User: How can a small helical binder grip a site where greasy strand surfaces lie among loops rich in lysine and arginine? It has to cover the former while accommodating the charges of the latter.

The target is a DUF5655 domain-containing protein from Eubacteriales: MKMPEHYETDCLLFFAGKPEELELYEAFFQHMCDGFPDAEVRVQKSQISFYGRHLFAAASLPRRKEKGVHALLVTFGLSHRLESSRIAVAVEPYPNRWTHHVLVTGEEQIDKELMGWISEAFAFSQSKR

The starting minibinder has 63 residues: QPPESLAAYYFGPDYYPPTPEAIRAFLASIDDDLDDDEIVMVATALGYSREFIQEALEYRREQ

Predicted structure:
Amino acid sequence: MKMPEHYETDCLLFFAGKPEELELYEAFFQHMCDGFPDAEVRVQKSQISFYGRHLFAAASLPRRKEKGVHALLVTFGLSHRLESSRIAVAVEPYPNRWTHHVLVTGEEQIDKELMGWISEAFAFSQSKR
Amino acid sequence: QPPESLAAYYFGPDYYPPTPEAIRAFLASIDDDLDDDEIVMVATALGYSREFIQEALEYRREQ
């Protein structure tokens, strides 16, 4: 995984006051490193973005949460809509471009199914010019 | 009480009208060098509607 010079500090700032969400992100990041060793990560104002040739996935903080519920929002794009109850929201802003959001509330939810969807998103992203 | 929609629950307020003021505020809240796909991914994660996103992309192209 290619990381920017201040990656660790930028992550601490991104998750300031949210240690449980940071822990979920660190687990997610390890899965991303294992699955996508040549990807690049960037910490942006509102999300942490993962790039192959193009953006294929992101992690962010949900704007709302129930009291005592800590979550990471995982976002990825496919050419089709997934039919799974795990997809919290799916939006098609362009024809045949579906942005999917999955809510992660525990490290066990970073599983083969989720990483499989992100692998599809990576392959889709790599096929673009 | 359960939320009215999953989008409202996870992505913030129920509605963002696509006014020039709202669009400028959104674009100011994100990195300056994002491409269209990056803007879409950020805006959907922040709870903006498809309609808002399309207007924001059009606004940015027109400058």
């Amino acid at each position: 995984m290619k990381m920017p010079e201040h990656y660790e500090t930028d992550c601490l700032l991104f998750f300031a006051g949210k240690p449980e969400e940071l822990e979920l992100y660190e687990a997610f990041f390890q899965h991303m490193c294992d699955g996508f060793p040549d990807a690049e990560v960037r910490v942006q104002k509102s999300q942490i973005s993962f790039y192959g040739r193009h953006l294929f996935a992101a992690a962010s903080l949900p704007r709302r949460k129930e009291k005592g519920v800590h979550a990471l929002l995982v976002t990825f794009g496919l050419s089709h809509r997934l039919e799974s109850s795990r997809i919290a929201v799916a939006v098609e802003p362009y024809p045949n471009r579906w942005t999917h959001h999955v809510l992660v509330t525990g490290e066990e939810q970073i599983d083969k199914e989720l990483m499989g969807w992100i692998s599809e998103a990576f392959a889709f992203s790599q096929s673009k010019r | 009480q359960p939320p009215e929609s999953l989008a409202a629950y996870y992505f913030g307020p129920d509605y963002y009208p696509p006014t020039p003021e709202a669009i400028r505020a959104f674009l100011a809240s994100i990195d300056d060098d994002l491409d269209d796909d990056e803007i879409v991914m950020v805006a959907t994660a922040l709870g903006y509607s498809r309609e808002f996103i399309q207007e924001a992309l059009e606004y940015r192209r027109e400058q």

Model: All structures and binding outcomes here are computed, and none is measured experimentally. Each design adds mutations to the template, the best binder so far. Mutated residues are the binder's, and the partners they touch are the target's.

User: Tyr9 lies against target Lys65 and Glu66, hydrogen-bonding to the latter's backbone, while Ala45 grazes Ser60, Leu73 and His101. True or false: the Y9A, A45V design binds less tightly than the template.

Model: True, it is predicted to bind less tightly. No reliable pose emerges. Losing the ring may loosen the first helix, or valine may crowd the strands.

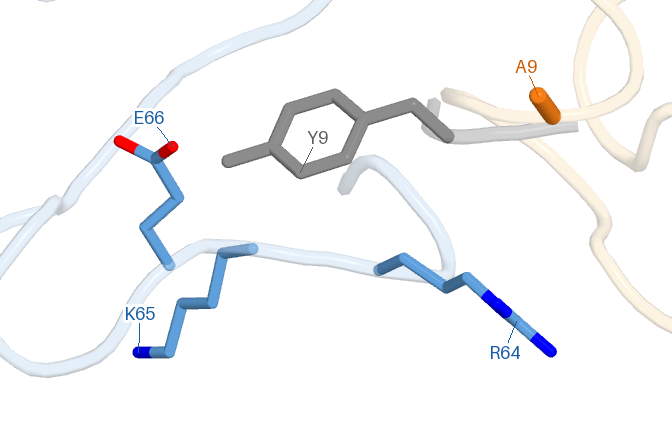
Y9A overlaid on the earlier pose, with the old side chain gray, the new one orange, and target Arg64, Lys65 and Glu66 blue. These views use one predicted model apiece and draw its polar contacts as dashes; the text counts only contacts that most of the models share.

User: In helix 3, Met41 rests on Leu55, Ala57, Thr75 and Phe76, and Thr44 touches Val91 and hydrogen-bonds to His101. What happens with M41Q and T44V?

Model: Predicted binding deteriorates sharply, leaving the new contacts uncertain. Glutamine brings an amide to a largely nonpolar patch and valine lacks threonine's hydroxyl, so either could be responsible.

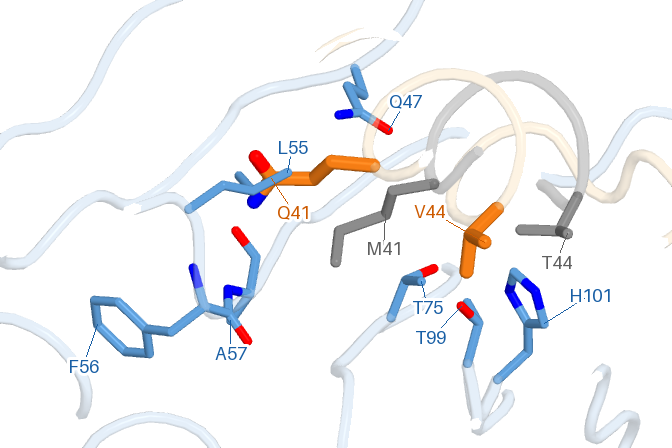
M41Q and T44V overlaid on the earlier pose, near target Leu55, Thr75 and His101.

User: What verdict would you give M41H, at that same patch, with V42Y, which replaces a valine resting on Gln47?

Model: Unfavourable; modelled binding falls steeply, with no dependable placement. Histidine may be too polar for the patch, and tyrosine too large beside target Gln47.

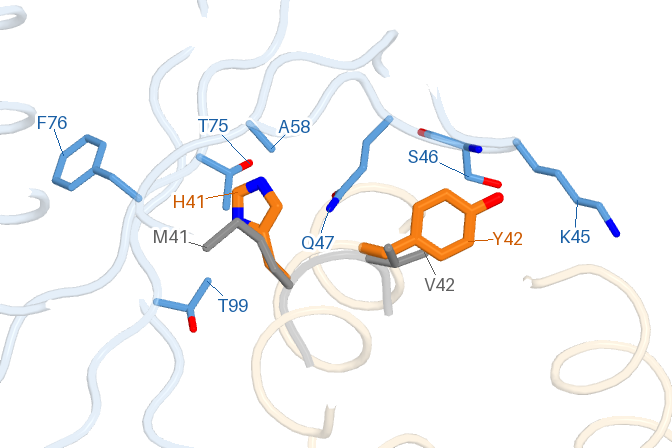
M41H and V42Y overlaid on the earlier pose, near target Gln47, Thr75 and Phe76.

User: Leu6 in helix 1 touches Ala88, and loop residue Leu34 brushes Gln44. Would L6M with L34F strengthen the grip?

Model: No, the predicted grip weakens. Both residues stay hydrophobic, and without a trustworthy pose the cause is unclear.

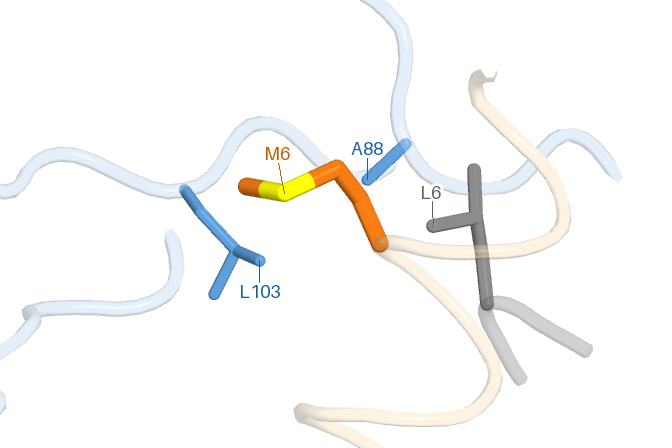
L6M beside target Ala88 and Leu103.

User: Tyr10 touches Leu103 and shares a backbone hydrogen bond with Arg63. Loop residue Asp31 meets Gln44 and bonds to the Lys45 backbone. Is the Y10R, D31T design worse than the template?

Model: Yes, far worse in the prediction, and its position is unresolved. Adding a positive charge while removing a negative one probably suits these basic loops poorly.

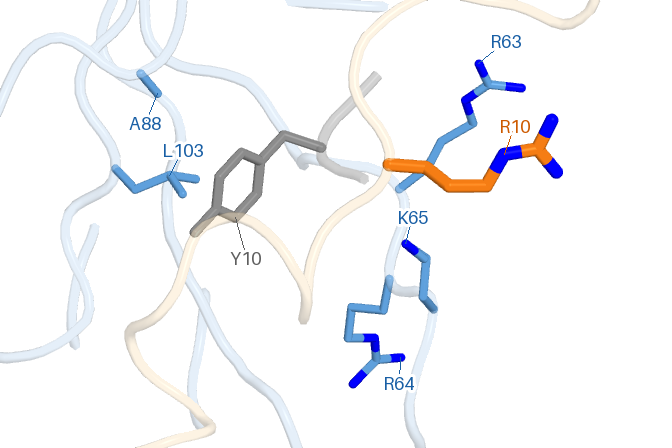
Y10R among target Arg63, Arg64, Lys65 and Leu103.

User: Asp36 skims Tyr94, and Thr44 bonds to His101. Which binds more tightly, the D36Y, T44L design or the template?

Model: The template, by a wide computed margin. The variant finds no convincing pose. Leucine, like valine, cannot keep the hydrogen bond to target His101, though the new tyrosine may also cost something.

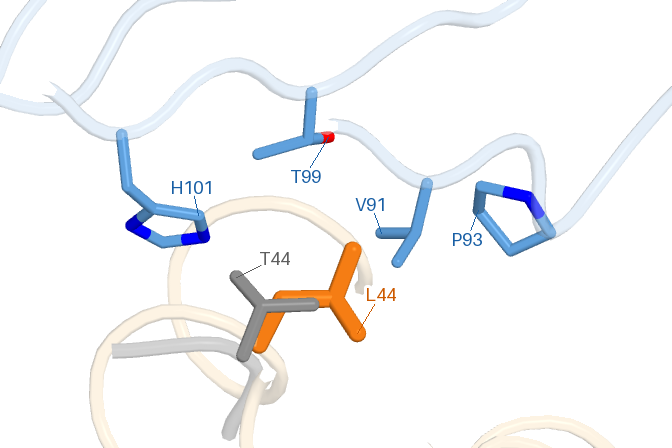
T44L near target Val91, Pro93, Thr99 and His101.

User: Leu6 contacts Ala88, and Asp31 contacts Gln44 and Lys45. True or false: L6K with D31T binds less tightly than the template.

Model: True, much less tightly by prediction, with no settled geometry. This pair also shifts the binder's charge in the positive direction, plausibly a liability here.

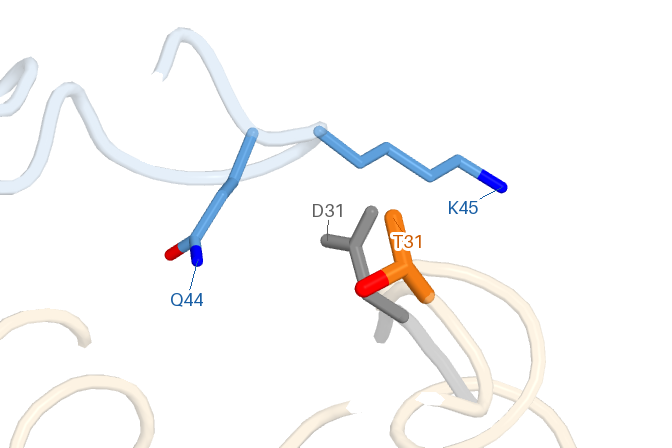
D31T beside target Gln44 and Lys45.

User: Loop residue Gly12 lightly touches Arg63 and Arg64, and Val42 leans on Gln47. What happens with G12A and V42A?

Model: Predicted binding improves, and this becomes the template. Ala12 only grazes Arg64, while the Ala42 backbone hydrogen-bonds to Gln47, perhaps because a smaller side chain allows a closer approach. Elsewhere, binder Ala7 meets Ala88 and binder Asp14 forms a salt bridge with Arg64, although binder Tyr10 loses its backbone bond. Neither mutation can take sole credit.

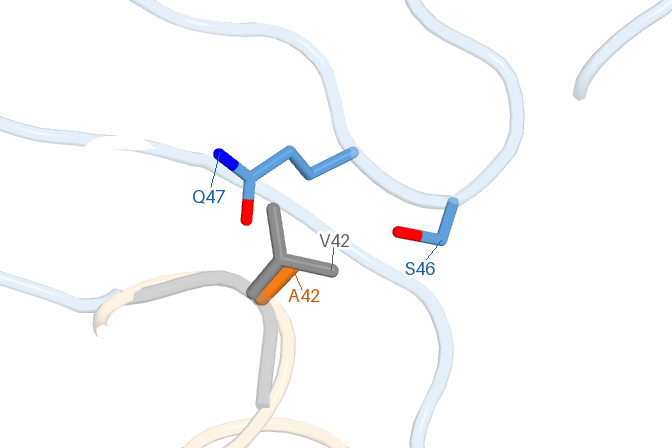
V42A beside target Ser46 and Gln47.

User: Ala45 sits just within reach of Ser60, Leu73, Thr75 and His101, and the Leu46 backbone bonds to Arg63. What is your verdict on A45E with L46V?

Model: Strongly unfavourable; computed binding drops and the pose becomes uncertain. Glutamate may force a charge into a tight space, while beta-branched valine is less comfortable in a helix than leucine.

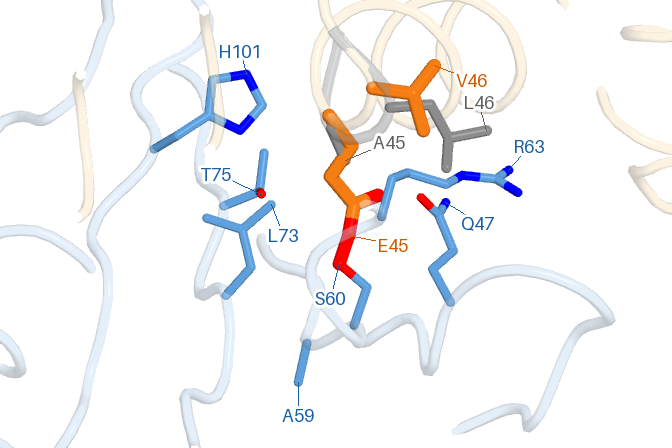
A45E and L46V near target Ser60, Arg63, Leu73 and His101.

User: Asp14 and Asp37 form salt bridges with Arg64 and Arg97, respectively. Would D14E with D37L strengthen the grip?

Model: No, it is expected to weaken greatly, and no new contacts can be trusted. D14E preserves its charge, so suspicion falls more on D37L, which cannot pair with arginine.

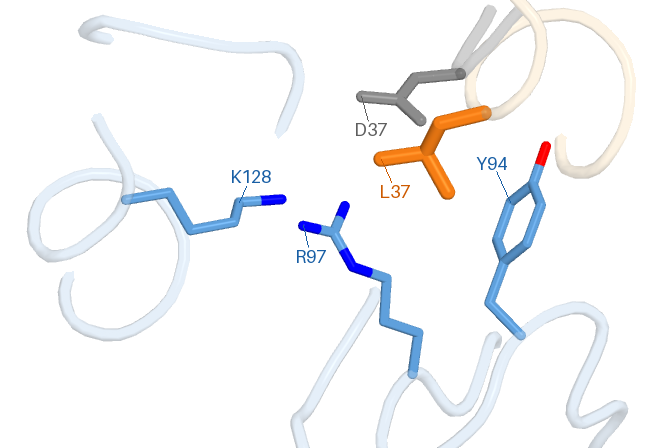
D37L near target Tyr94, Arg97 and Lys128.

User: Asp31 holds the Lys45 backbone, while Glu38 hydrogen-bonds to Gln44 and Tyr51 and touches Leu55. Is the D31W, E38W design worse than the template?

Model: Yes, predicted to be much worse, with no clear docking arrangement. Two bulky indoles probably cannot reproduce the polar contacts of the two carboxylates.

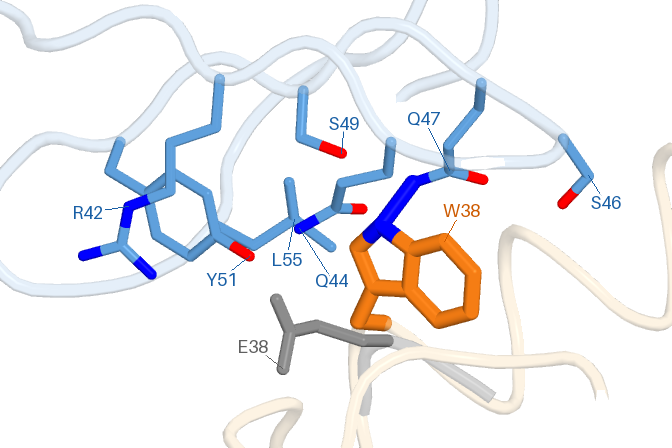
E38W among target Gln44, Gln47, Tyr51 and Leu55.

User: Leu34 now rests on Gln44, and Met41 covers Leu55, Ala57, Ala58, Thr75 and Phe76. Which binds more tightly, L34Y with M41I or the template?

Model: The prediction heavily favours the template and cannot place the variant reliably. Isoleucine is hydrophobic, but its branching may fit the patch badly. Alternatively, a ring at binder position 34 may be unwelcome, as the earlier phenylalanine also suggests.

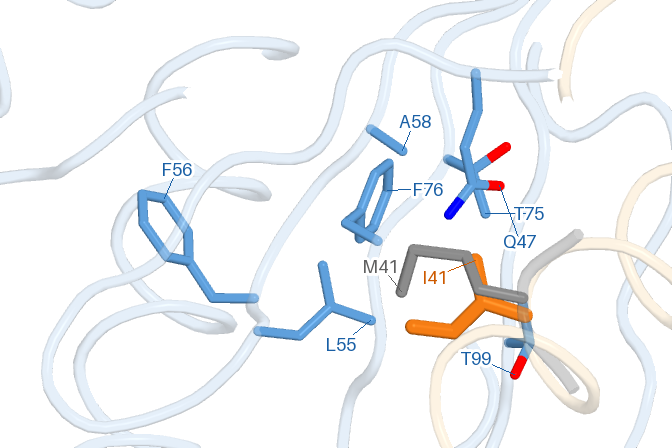
M41I overlaid on the earlier pose, near target Leu55, Ala58, Thr75 and Phe76.

User: Loop residue Tyr16 lies against Arg63 and hydrogen-bonds to it, and the Leu46 backbone bonds there too. True or false: Y16E with L46Y binds less tightly than the template.

Model: True, modelled binding is weaker. Tyr46 keeps the backbone bond and reaches Ser46, and binder Thr44 gains Thr99, but Glu16 makes no lasting contact. Losing the ring against target Arg63 may outweigh those gains, despite glutamate's complementary charge.

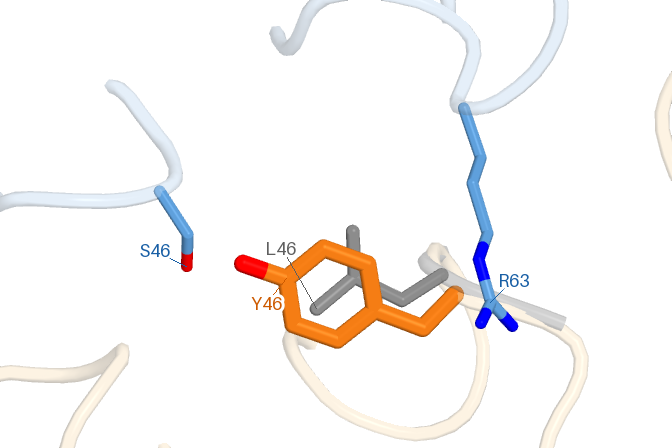
L46Y beside target Ser46 and Arg63.

User: Tyr9 lies along Arg64, Lys65 and Glu66, bonding to the backbones of the last two. Loop residue Tyr48 brushes Arg63. What happens with Y9F and Y48F?

Model: Binding is predicted to deteriorate severely. Phe9 keeps its neighbours but loses the hydrogen bonds, and Phe48 has no steady partner. Among other shifts, binder Asp14 loses its salt bridge. Only two hydroxyls are removed, and the contacts suggest that Tyr9's matters more.

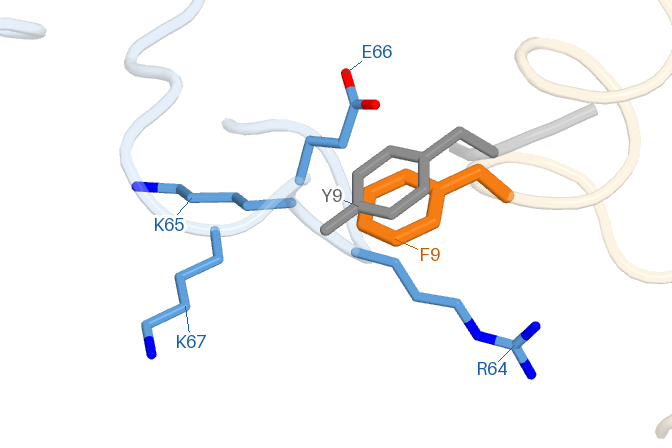
Y9F alongside target Arg64, Lys65, Glu66 and Lys67.

User: In helix 3, Val40 touches Pro93 and Tyr94, while Thr44 touches Val91 and bonds to His101. What verdict would you give V40I with T44S?

Model: Favourable; computed binding goes up, and both mutations join the template. Ile40 keeps the same partners, and Ser44 retains the His101 bond without the Val91 contact. Binder Met41 loses Ala58. Isoleucine may fill its space better while serine preserves the useful hydroxyl, but their contributions cannot be separated.

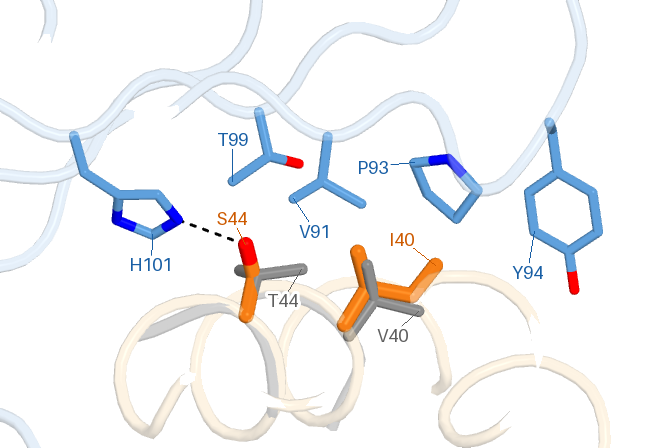
V40I and T44S near target Val91, Pro93, Tyr94 and His101.

User: Leu46 now lies against Arg63 as well as bonding to it, and Leu57 in helix 4 touches Tyr94. Would L46F with L57S strengthen the grip?

Model: No, predicted binding stays roughly level, so the template is unchanged. Phe46 adds contact with Ser46, and Ser57 hydrogen-bonds to Tyr94. Packing also appears at target Pro93 and Thr99, but binder Asp14 loses its salt bridge, so gains and losses may cancel.

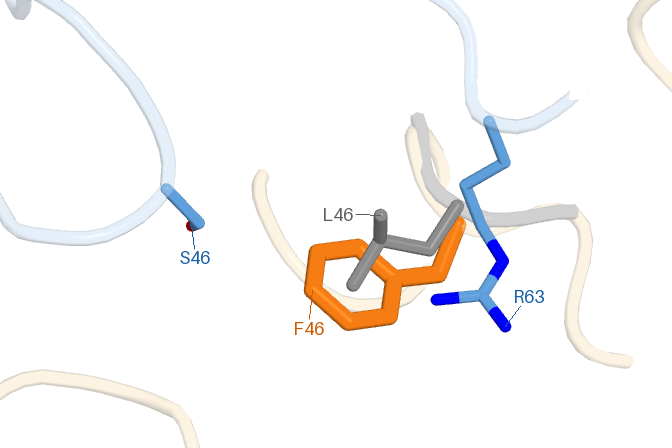
L46F beside target Ser46 and Arg63.

User: Pro20 in helix 2 has no regular partner, and Met41 covers Leu55, Ala57, Thr75 and Phe76. Is the P20E, M41F design worse than the template?

Model: No, it is predicted to be better, and both mutations are kept. Phe41 holds those partners and adds Phe56, Ala58, Gly77 and Thr99. A broad nonpolar ring probably covers the strands more fully. Glu20 makes no steady contact, though its charge could contribute.

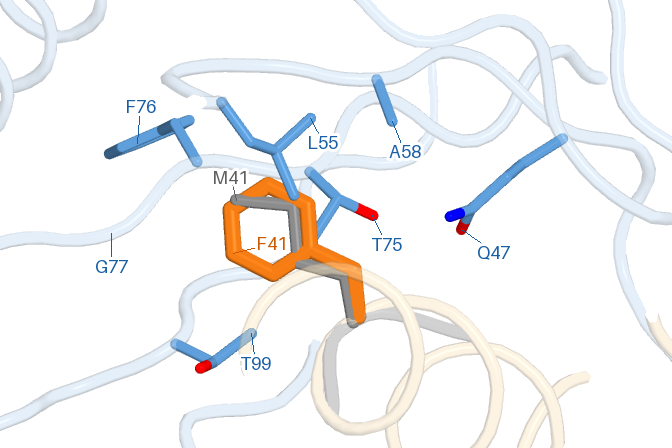
M41F among target Leu55, Ala58, Thr75, Phe76, Gly77 and Thr99.

User: Ser44 touches and hydrogen-bonds to His101, and Arg50 in helix 4 lies against Glu92, bonding to its backbone. Which binds more tightly, S44Y with R50P or the template?

Model: The template, by a large predicted margin; the variant has no credible pose. Tyrosine probably carries its hydroxyl too far out to replace serine's, while proline removes arginine's reach and may disturb the helix.

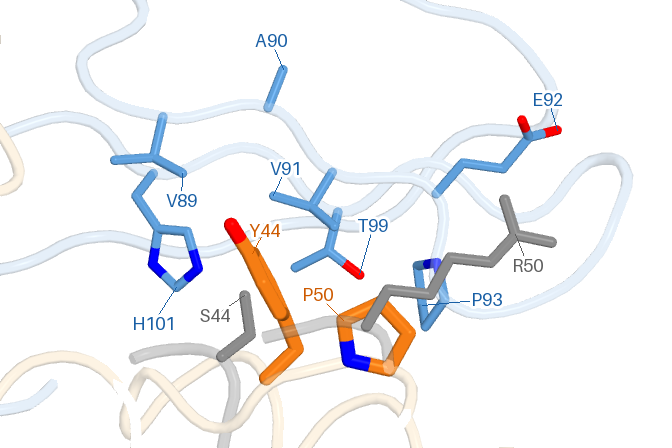
S44Y and R50P near target Val91, Glu92, Pro93 and His101.

User: Which design is best overall?

Model: The one carrying G12A, P20E, V40I, M41F, V42A and T44S. It is predicted to bind far better than the start, with a confidently modelled interface.

Its sequence is: QPPESLAAYYFAPDYYPPTEEAIRAFLASIDDDLDDDEIIFAASALGYSREFIQEALEYRREQ

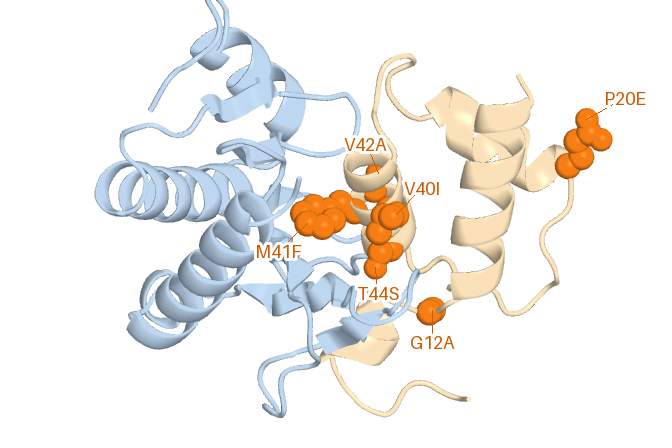
The whole final complex, with the target pale blue, the binder pale orange, and side chains that differ from the start as orange spheres.

User: What does this target want from a binder?

Model: The predictions favour an interface centred on binder helix 3: a broad nonpolar Phe41 on the strands, Ile40 against target Pro93 and Tyr94, small residues at 42 and 45, and a short hydroxyl side chain at 44 for target His101.

Around that centre, they favour acidic binder residues, with Asp31 at target Lys45, Asp37 near Arg97 or Lys128, and Glu38 at Gln44 and Tyr51. Binder Tyr9 supplies both a ring and a hydrogen bond to the target's basic loop, while binder Tyr10, Phe11 and Arg50 extend the contact surface.

They disfavour designs with polar or beta-branched residues at 41, bulk at 42, 44 or 45, lost interface acids, or no hydroxyl at 9. Because the mutations come in pairs, each of these preferences remains an inference.